The target was a STAS/SEC14 domain-containing protein from Pseudoalteromonas: MSPHGKLEAIWVGGTLIVNVEEPLNVEALLKYSTEIEKAIKARRATNWKRYVSFSPCALGGPDVVSLTKKINQWCFENGCIACAIHITSAPQRFLYGSSELNCQFFTDDELALNWLLTQKV

The starting design was an 88-residue minibinder: EDEDFFVDFDFDEDDEDEDEEIIILKLVIFFMKARGNPSEIKKVIDKVKDILKKAESGNGDPDLVKILRQLLKLLRKRLRALEEEEEP

Predicted starting complex, target first:
Amino acid sequence: MSPHGKLEAIWVGGTLIVNVEEPLNVEALLKYSTEIEKAIKARRATNWKRYVSFSPCALGGPDVVSLTKKINQWCFENGCIACAIHITSAPQRFLYGSSELNCQFFTDDELALNWLLTQKV
Amino acid sequence: EDEDFFVDFDFDEDDEDEDEEIIILKLVIFFMKARGNPSEIKKVIDKVKDILKKAESGNGDPDLVKILRQLLKLLRKRLRALEEEEEP
């Protein structure tokens, strides 16, 4: 048994939409990263985008935050061109911090999607 | 059945249907925001049904129709799962 927490992910065209409802454990994140890699290979995805929404109660521990950042970096190394992160909790925004990558934080989901749609190669 | 699901849609690379992809993106975000609320999921279902009817009756892209039908199935599965958890 193993992965804990609720995470849903849907590919729409070249955009991966992810929703995190509850705190995840490391095993759930590893499953998620495995599924992303499998999907990227199957789709031969290039120049794809990512939208990630966190529920306020989905605050993970240091290991989860660290792995989340590694997964984000890996995505950009593997064809991701932009990531919009929807977080409404100030502690969550502080933990994940700002990124030197093309990755932006939003409290408003319409602003997040609009920003993401303007991101092109 | 599966509580975690990955739905994988790939639109044709031709691009002329970017507006349709944006519609699906907005519907999926709407769905995810509605997640634990059956009444909100029903609203998303109604919107998807309306868009699907227009696509089926017009000259809608067959890929859009397939995606809307699959999205509708996912929404109904989510709604059934929520109703089963709430009912004794």
């Amino acid at each position: 048994m193993s992965p804990h927490g609720k995470l849903e992910a849907i590919w729409v065209g070249g955009t991966l939409i992810v929703n995190v409802e509850e705190p995840l454990n490391v095993e759930a994140l590893l499953k998620y990263s495995t599924e992303i890699e499998k999907a990227i290979k199957a789709r031969r995805a290039t120049n794809w985008k990512r939208y990630v929404s966190f529920s306020p109660c989905a605050l993970g521990g240091p290991d989860v935050v660290s792995l989340t950042k590694k997964i984000n970096q890996w995505c950009f190394e593997n064809g991701c061109i932009a990531c919009a992160i929807h977080i409404t909790s100030a502690p969550q925004r502080f933990l994940y911090g700002s990124s030197e990558l093309n990755c932006q934080f939003f409290t408003d989901d319409e602003l997040a999607l609009n920003w993401l749609l303007t991101q092109k190669v | 059945e599966d509580e975690d699901f990955f739905v994988d849609f790939d639109f044709d690379e031709d691009d002329e249907d970017e507006d349709e992809e944006i519609i699906i993106l907005k519907l999926v975000i709407f769905f995810m925001k509605a997640r634990g609320n059956p009444s909100e999921i029903k609203k998303v279902i109604d919107k998807v049904k309306d868009i699907l009817k227009k696509a089926e009756s017009g000259n809608g892209d067959p890929d859009l129709v397939k995606i809307l039908r699959q999205l509708l199935k996912l929404l109904r599965k989510r709604l059934r799962a929520l109703e089963e958890e709430e009912e004794p």

The site centered on the target's strands, including Ile10, Val12 and Ile17, and a neighboring helix carrying Asp109, Leu113 and Leu117. The binder laid its first helix across this surface, while its N-terminal loop paired with the strand around target Trp11. All structures and binding outcomes here were computed rather than measured.

## Round 1

Against the target, Asp8 to Asn, Leu25 to Tyr and Val28 to Arg made for a far worse predicted binder, with no reliable pose. Asp8 had formed a salt bridge with target Arg43, while Leu25 and Val28 had covered target Ile10, Val12 and Ile17. Bulkier, more polar replacements probably suited that greasy surface poorly.

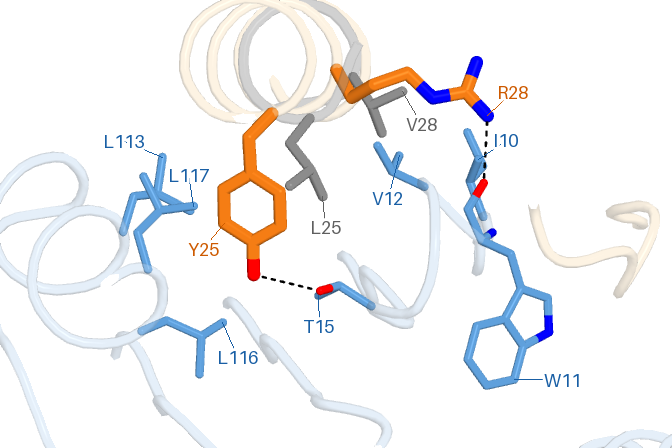
Leu25 to Tyr and Val28 to Arg near target Ile10 and Val12, with old side chains gray, new ones orange and target residues blue. Only one of the repeated predictions is pictured each time, with dashes for its possible hydrogen bonds; the text goes by what most predictions agree on, which may be fewer bonds.

## Round 2

Asp4 to Ala, Lys26 to Leu and Lys33 to Arg brought a predicted gain in affinity and became the running best. Leu26 extended the lysine's contact with target Leu113 to Asp109 and Glu110. Arg33 kept the salt bridge to target Asp109 and hydrogen bond to His86, adding another to Ser53. Ala4 only grazed the target, so the helix mutations seemed the likelier contributors.

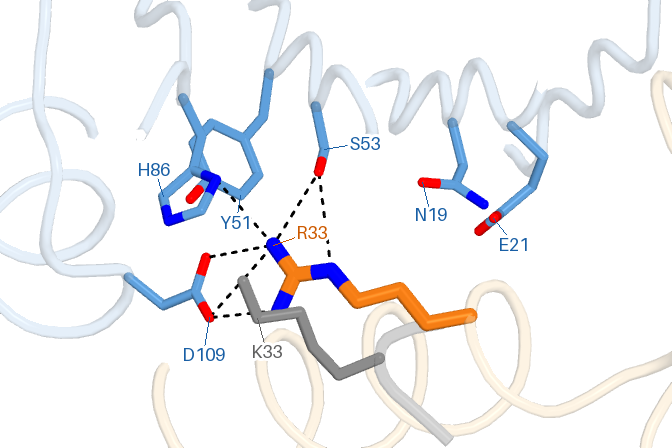
Lys33 to Arg beside target Ser53, His86 and Asp109.

## Round 3

With Val7 to His, Glu21 to Leu and Met32 to Leu, modelled affinity rose, and all three were kept. His7 added a backbone hydrogen bond to target Ala9. Leu21 offered target Leu117 a hydrophobic partner in place of an acid. Leu32 reached less widely than methionine but still covered target Ile10 and Ile17.

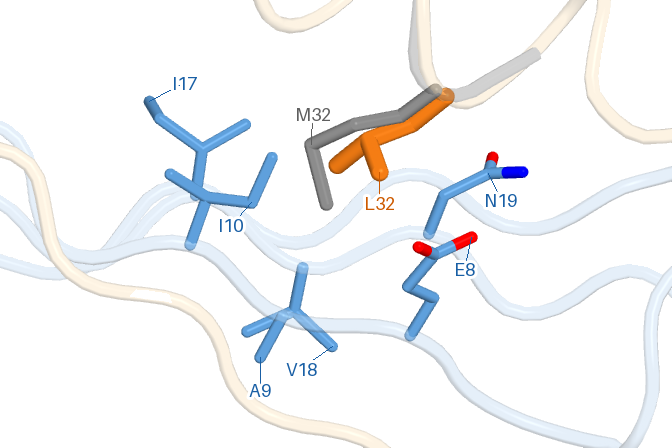
Met32 to Leu near target Ile10, Ile17 and Asn19.

## Round 4

Asp8 to Glu with Phe9 to Leu was predicted to match the running best, which stayed. Glu8 preserved the salt bridge to target Arg43 and touched Trp11. Leu9 lost target Val12 and a backbone bond to Gly13, but held Ile10 and Trp11.

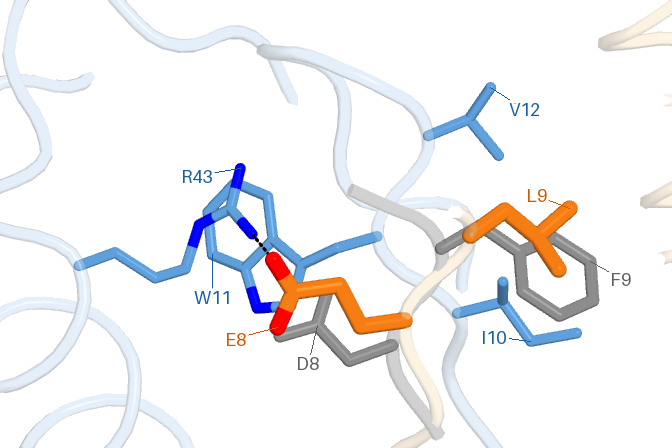
Phe9 to Leu and Asp8 to Glu near target Ile10, Trp11 and Arg43.

## Round 5

In a word, the prediction for Phe5 to Leu, Glu18 to Pro and Val28 to Ala was neutral, and none was kept. Leu5 lost a backbone bond to target Leu7, and Pro18 gave up a salt bridge to target Lys120. Ala28 retained target Ile10 but no longer reached Val12 or Ile17. The contacts did not explain why these losses were tolerated.

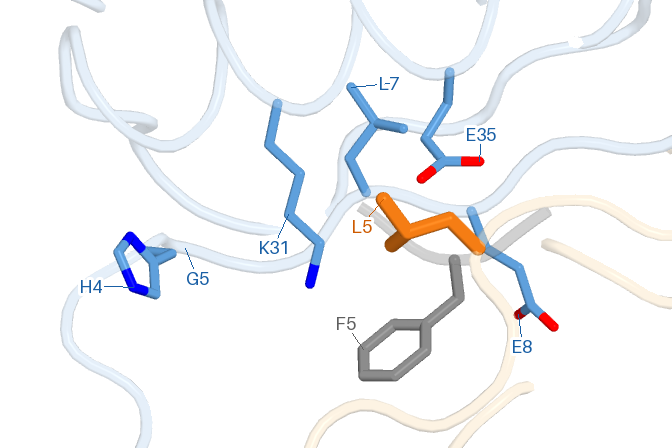
Phe5 to Leu near target Leu7, Glu8 and Lys31.

## Round 6

Affinity with Phe31 to Lys, Leu32 to Ala and Arg33 to Glu was estimated to be far below the running best, and no convincing complex emerged. Phe31 and Leu32 had both covered target Ile10. Glu33 would face target Asp109 with a like charge, plausibly turning attraction into repulsion.

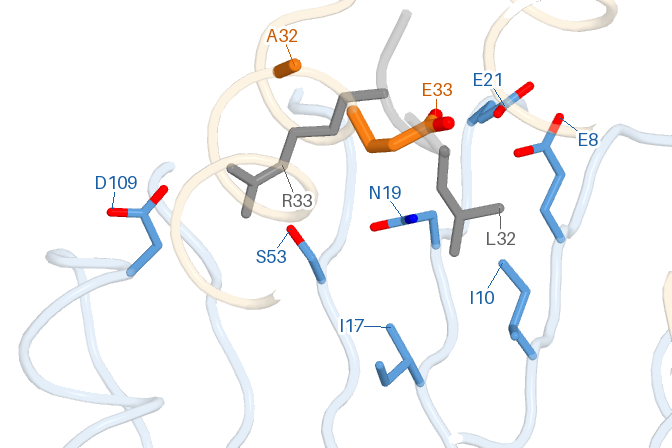
Arg33 to Glu and Leu32 to Ala near target Ile10, Ile17 and Asp109.

## Round 7

Asp2 to Leu, Ile29 to Phe and Glu85 to Ile made for a much poorer predicted binder. Leu2 traded a salt bridge with target Lys6 for packing around Pro3 and Ala28, and Ile85 lost target Met1. Phe29 left target Ile17 and Ser53 for Tyr51 and Asp109, suggesting that the ring did not fit where isoleucine had.

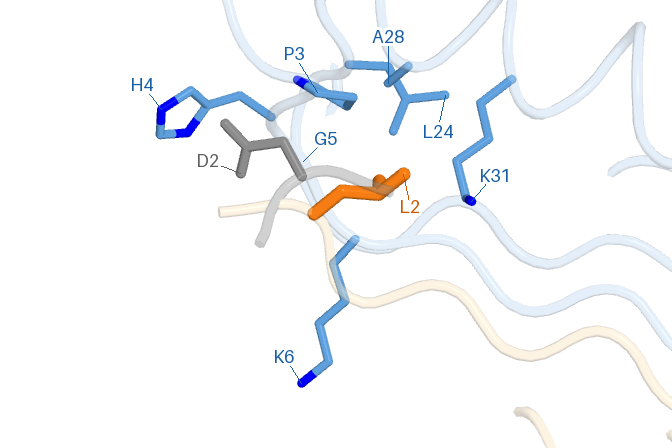
Asp2 to Leu near target Pro3, Lys6 and Ala28.

## Round 8

Leu25 to Arg with Phe31 to Tyr gave a loss in predicted affinity. Arg25 kept leucine's partners and even hydrogen-bonded to target Thr15 and the Val12 backbone, while Tyr31 stayed on target Ile10. Burying a charge probably cost more than those bonds repaid, though the binder's loop also lost backbone pairing.

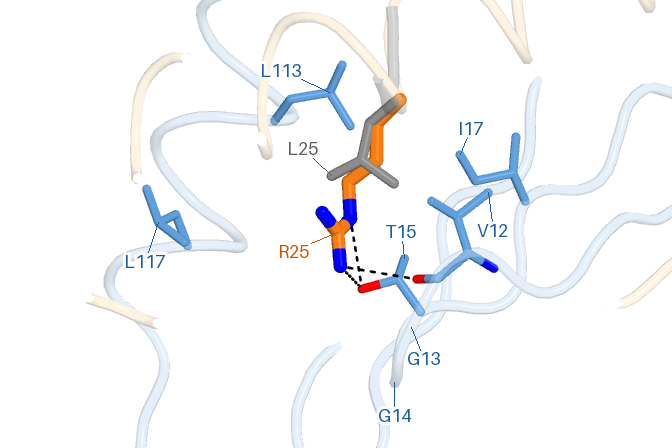
Arg25 in place of leucine among target Val12, Thr15, Ile17 and Leu113.

## Round 9

Once Glu1 to Arg and Arg78 to Lys were in the sequence, computed affinity fell. Position 1 went from no steady contact to brushing target Pro3. Lys78 kept its charge but hardly reached target Glu8, so losing arginine's salt bridge there was the likelier cause.

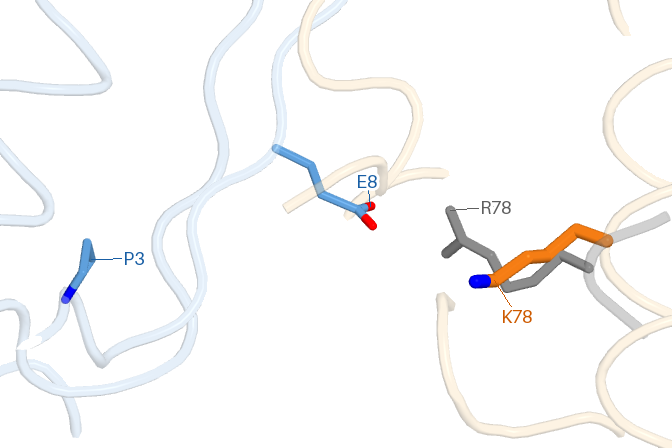
Arg78 to Lys near target Glu8.

## Round 10

Asp10 to Ser, Glu13 to Trp and Arg35 to Thr looked level with the running best in the model and were dropped. Ser10 gained a hydrogen bond to target Arg43, while Trp13 lost one to target Gly14. Thr35 exchanged a salt bridge with target Glu22 for a hydrogen bond to Lys6. The pose shifted, and gains may have offset losses.

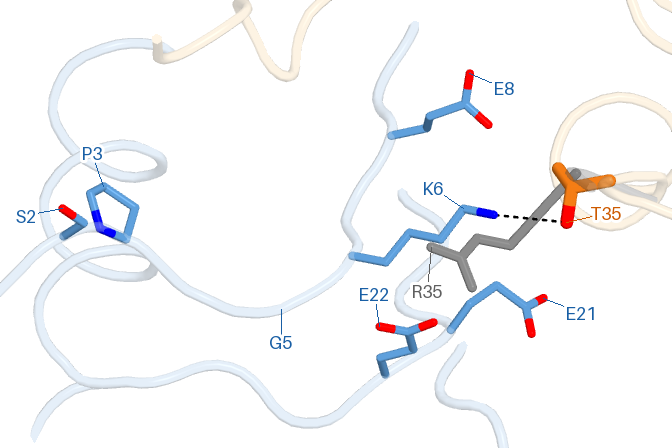
Arg35 to Thr near target Lys6, Glu21 and Glu22.

## Round 11

The predicted verdict on Leu21 to Asn, Leu26 to Val and Leu32 to Lys was far worse, with no dependable pose. The leucines had covered target Leu117, Leu113 and Ile17, respectively. Making two polar and shortening the third probably undermined the helix's hydrophobic face.

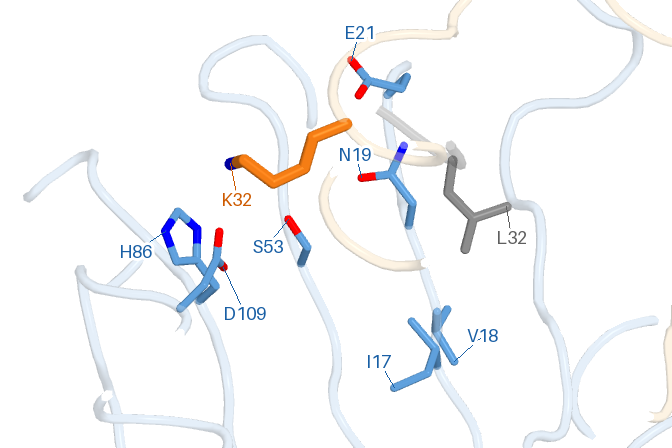
Leu32 to Lys near target Ile17 and Asn19, with the variant laid onto the earlier design's pose.

## Round 12

The variant with Asp2 to Arg and Ala4 to Val had an estimated affinity close to the running best and was set aside. Arg2 lost the salt bridge to target Lys6, suggesting that it was dispensable. Val4 still packed against target Leu7 and Lys31, much as alanine had.

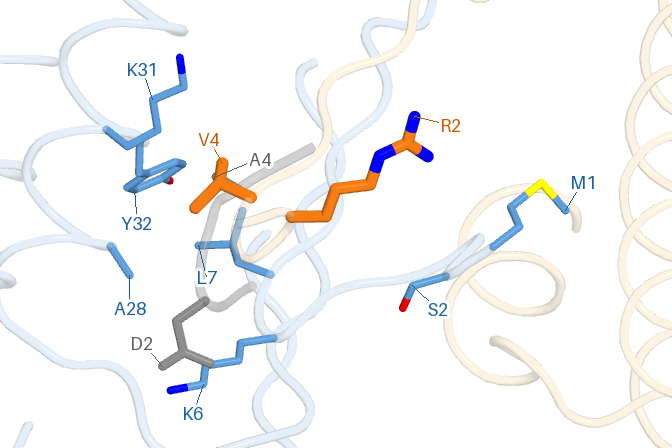
Ala4 to Val and Asp2 to Arg near target Lys6, Leu7 and Lys31.

## Round 13

Phe6 to Val, Leu26 to Lys and Arg35 to Glu made for a weaker predicted binder. Phe6 had filled a patch formed by target Ala9, Leu16, Tyr32, Glu35 and Ile36, whereas Val6 touched only Ala39. Lys26 and Glu35 of the binder formed salt bridges with target Glu110 and Lys6, but the new acid also sat near target Glu21. Lost packing and repulsion may both have contributed.

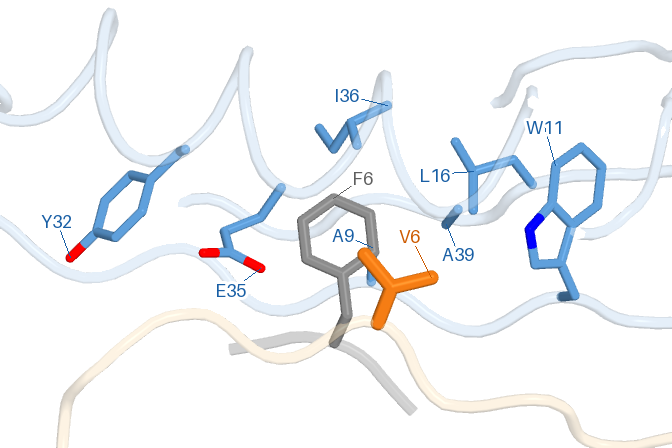
Phe6 to Val near target Leu16, Tyr32, Ile36 and Ala39.

## Round 14

Phe5 to Leu, Phe9 to Leu and Glu85 to Ala brought no real change in predicted affinity and were not kept. Each leucine retained one backbone bond to the target strand, at Ala9 and Trp11 respectively, while Ala85 lost target Met1. In this arrangement, neither ring seemed essential.

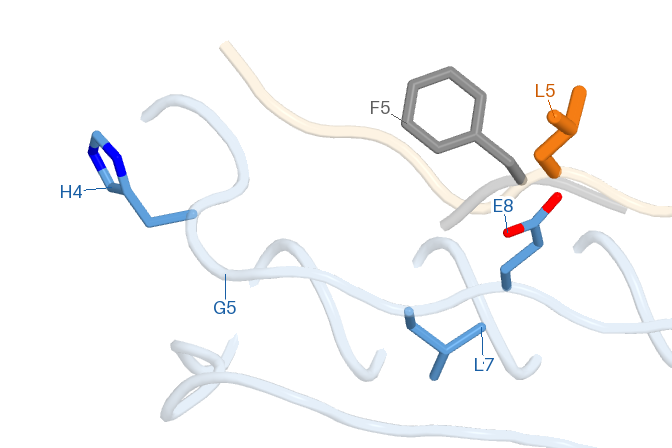
Phe5 to Leu near target His4, Leu7 and Glu8.

## Round 15

With Phe6 to Val and Glu18 to Pro, modelled affinity was higher, giving a new running best. Pro18 again gave up the salt bridge to target Lys120. Val6 now packed on target Glu8 and Ile10 and backbone-bonded to Ala9, while binder Phe5 took over Phe6's former patch. That realignment of the loop may explain the contrast with round 13, although neither mutation was tested alone.

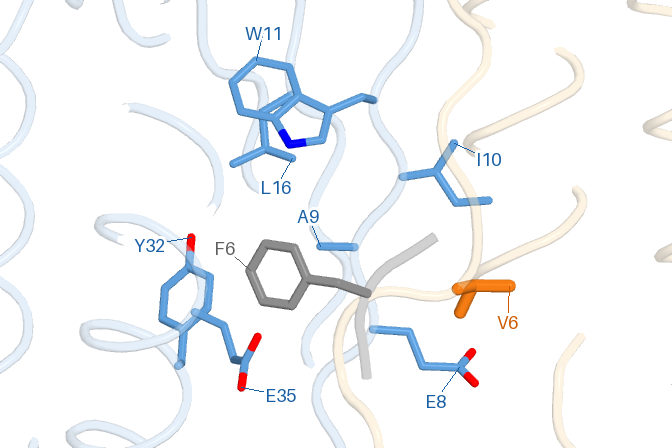
Phe6 to Val near target Glu8, Ala9 and Ile10.

## Round 16

Ala4 to Arg, Phe31 to Ile and Arg78 to Ser were predicted to fall far short of the running best. Arg4 touched target Glu35 but lost the backbone bond to Ala9, and binder Phe5 slipped off target Trp11 and Leu16. Ile31 lost target Ile10, and Ser78 lost the salt bridge to target Glu8. Any of these could have mattered.

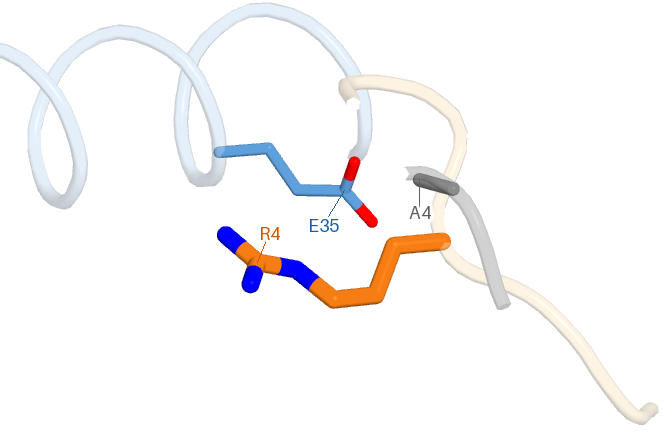
Ala4 to Arg near target Glu35, with the old binder laid onto the new pose.

## What the target wanted

The best design came from round 15 and carried the mutations of rounds 2, 3 and 15. It was predicted to bind far better than the start, with a confidently modelled interface: EDEAFVHDFDFDEDDEDPDELIIILLLVIFFLRARGNPSEIKKVIDKVKDILKKAESGNGDPDLVKILRQLLKLLRKRLRALEEEEEP

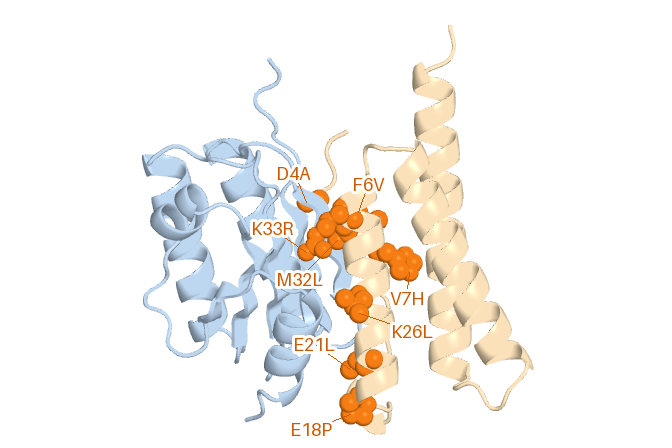
The final complex, with the target pale blue, the binder pale orange and side chains that differ from the start as orange spheres.

The predictions favored a hydrophobic face on the binder's first helix: leucines at 21, 25, 26 and 32, with Ile29 and Phe31, covering target Ile10, Val12, Ile17, Leu113 and Leu117. Position 28 tolerated alanine as well as valine. At the edges, they favored binder Arg33 against target Asp109 and binder Arg78 against target Glu8.

In the binder's loop, they favored backbone pairing along target Ala9 to Gly13, with a small residue at 4, Val6 on the strand and Phe5 against target Leu16, Tyr32 and Ile36. Either acid served at 8, opposite target Arg43.

Since mutations always came in groups, the warnings apply to combinations. The predictions disfavored those that put charge into the hydrophobic face, a ring at 29, an acid at 33 or a shorter side chain at 78.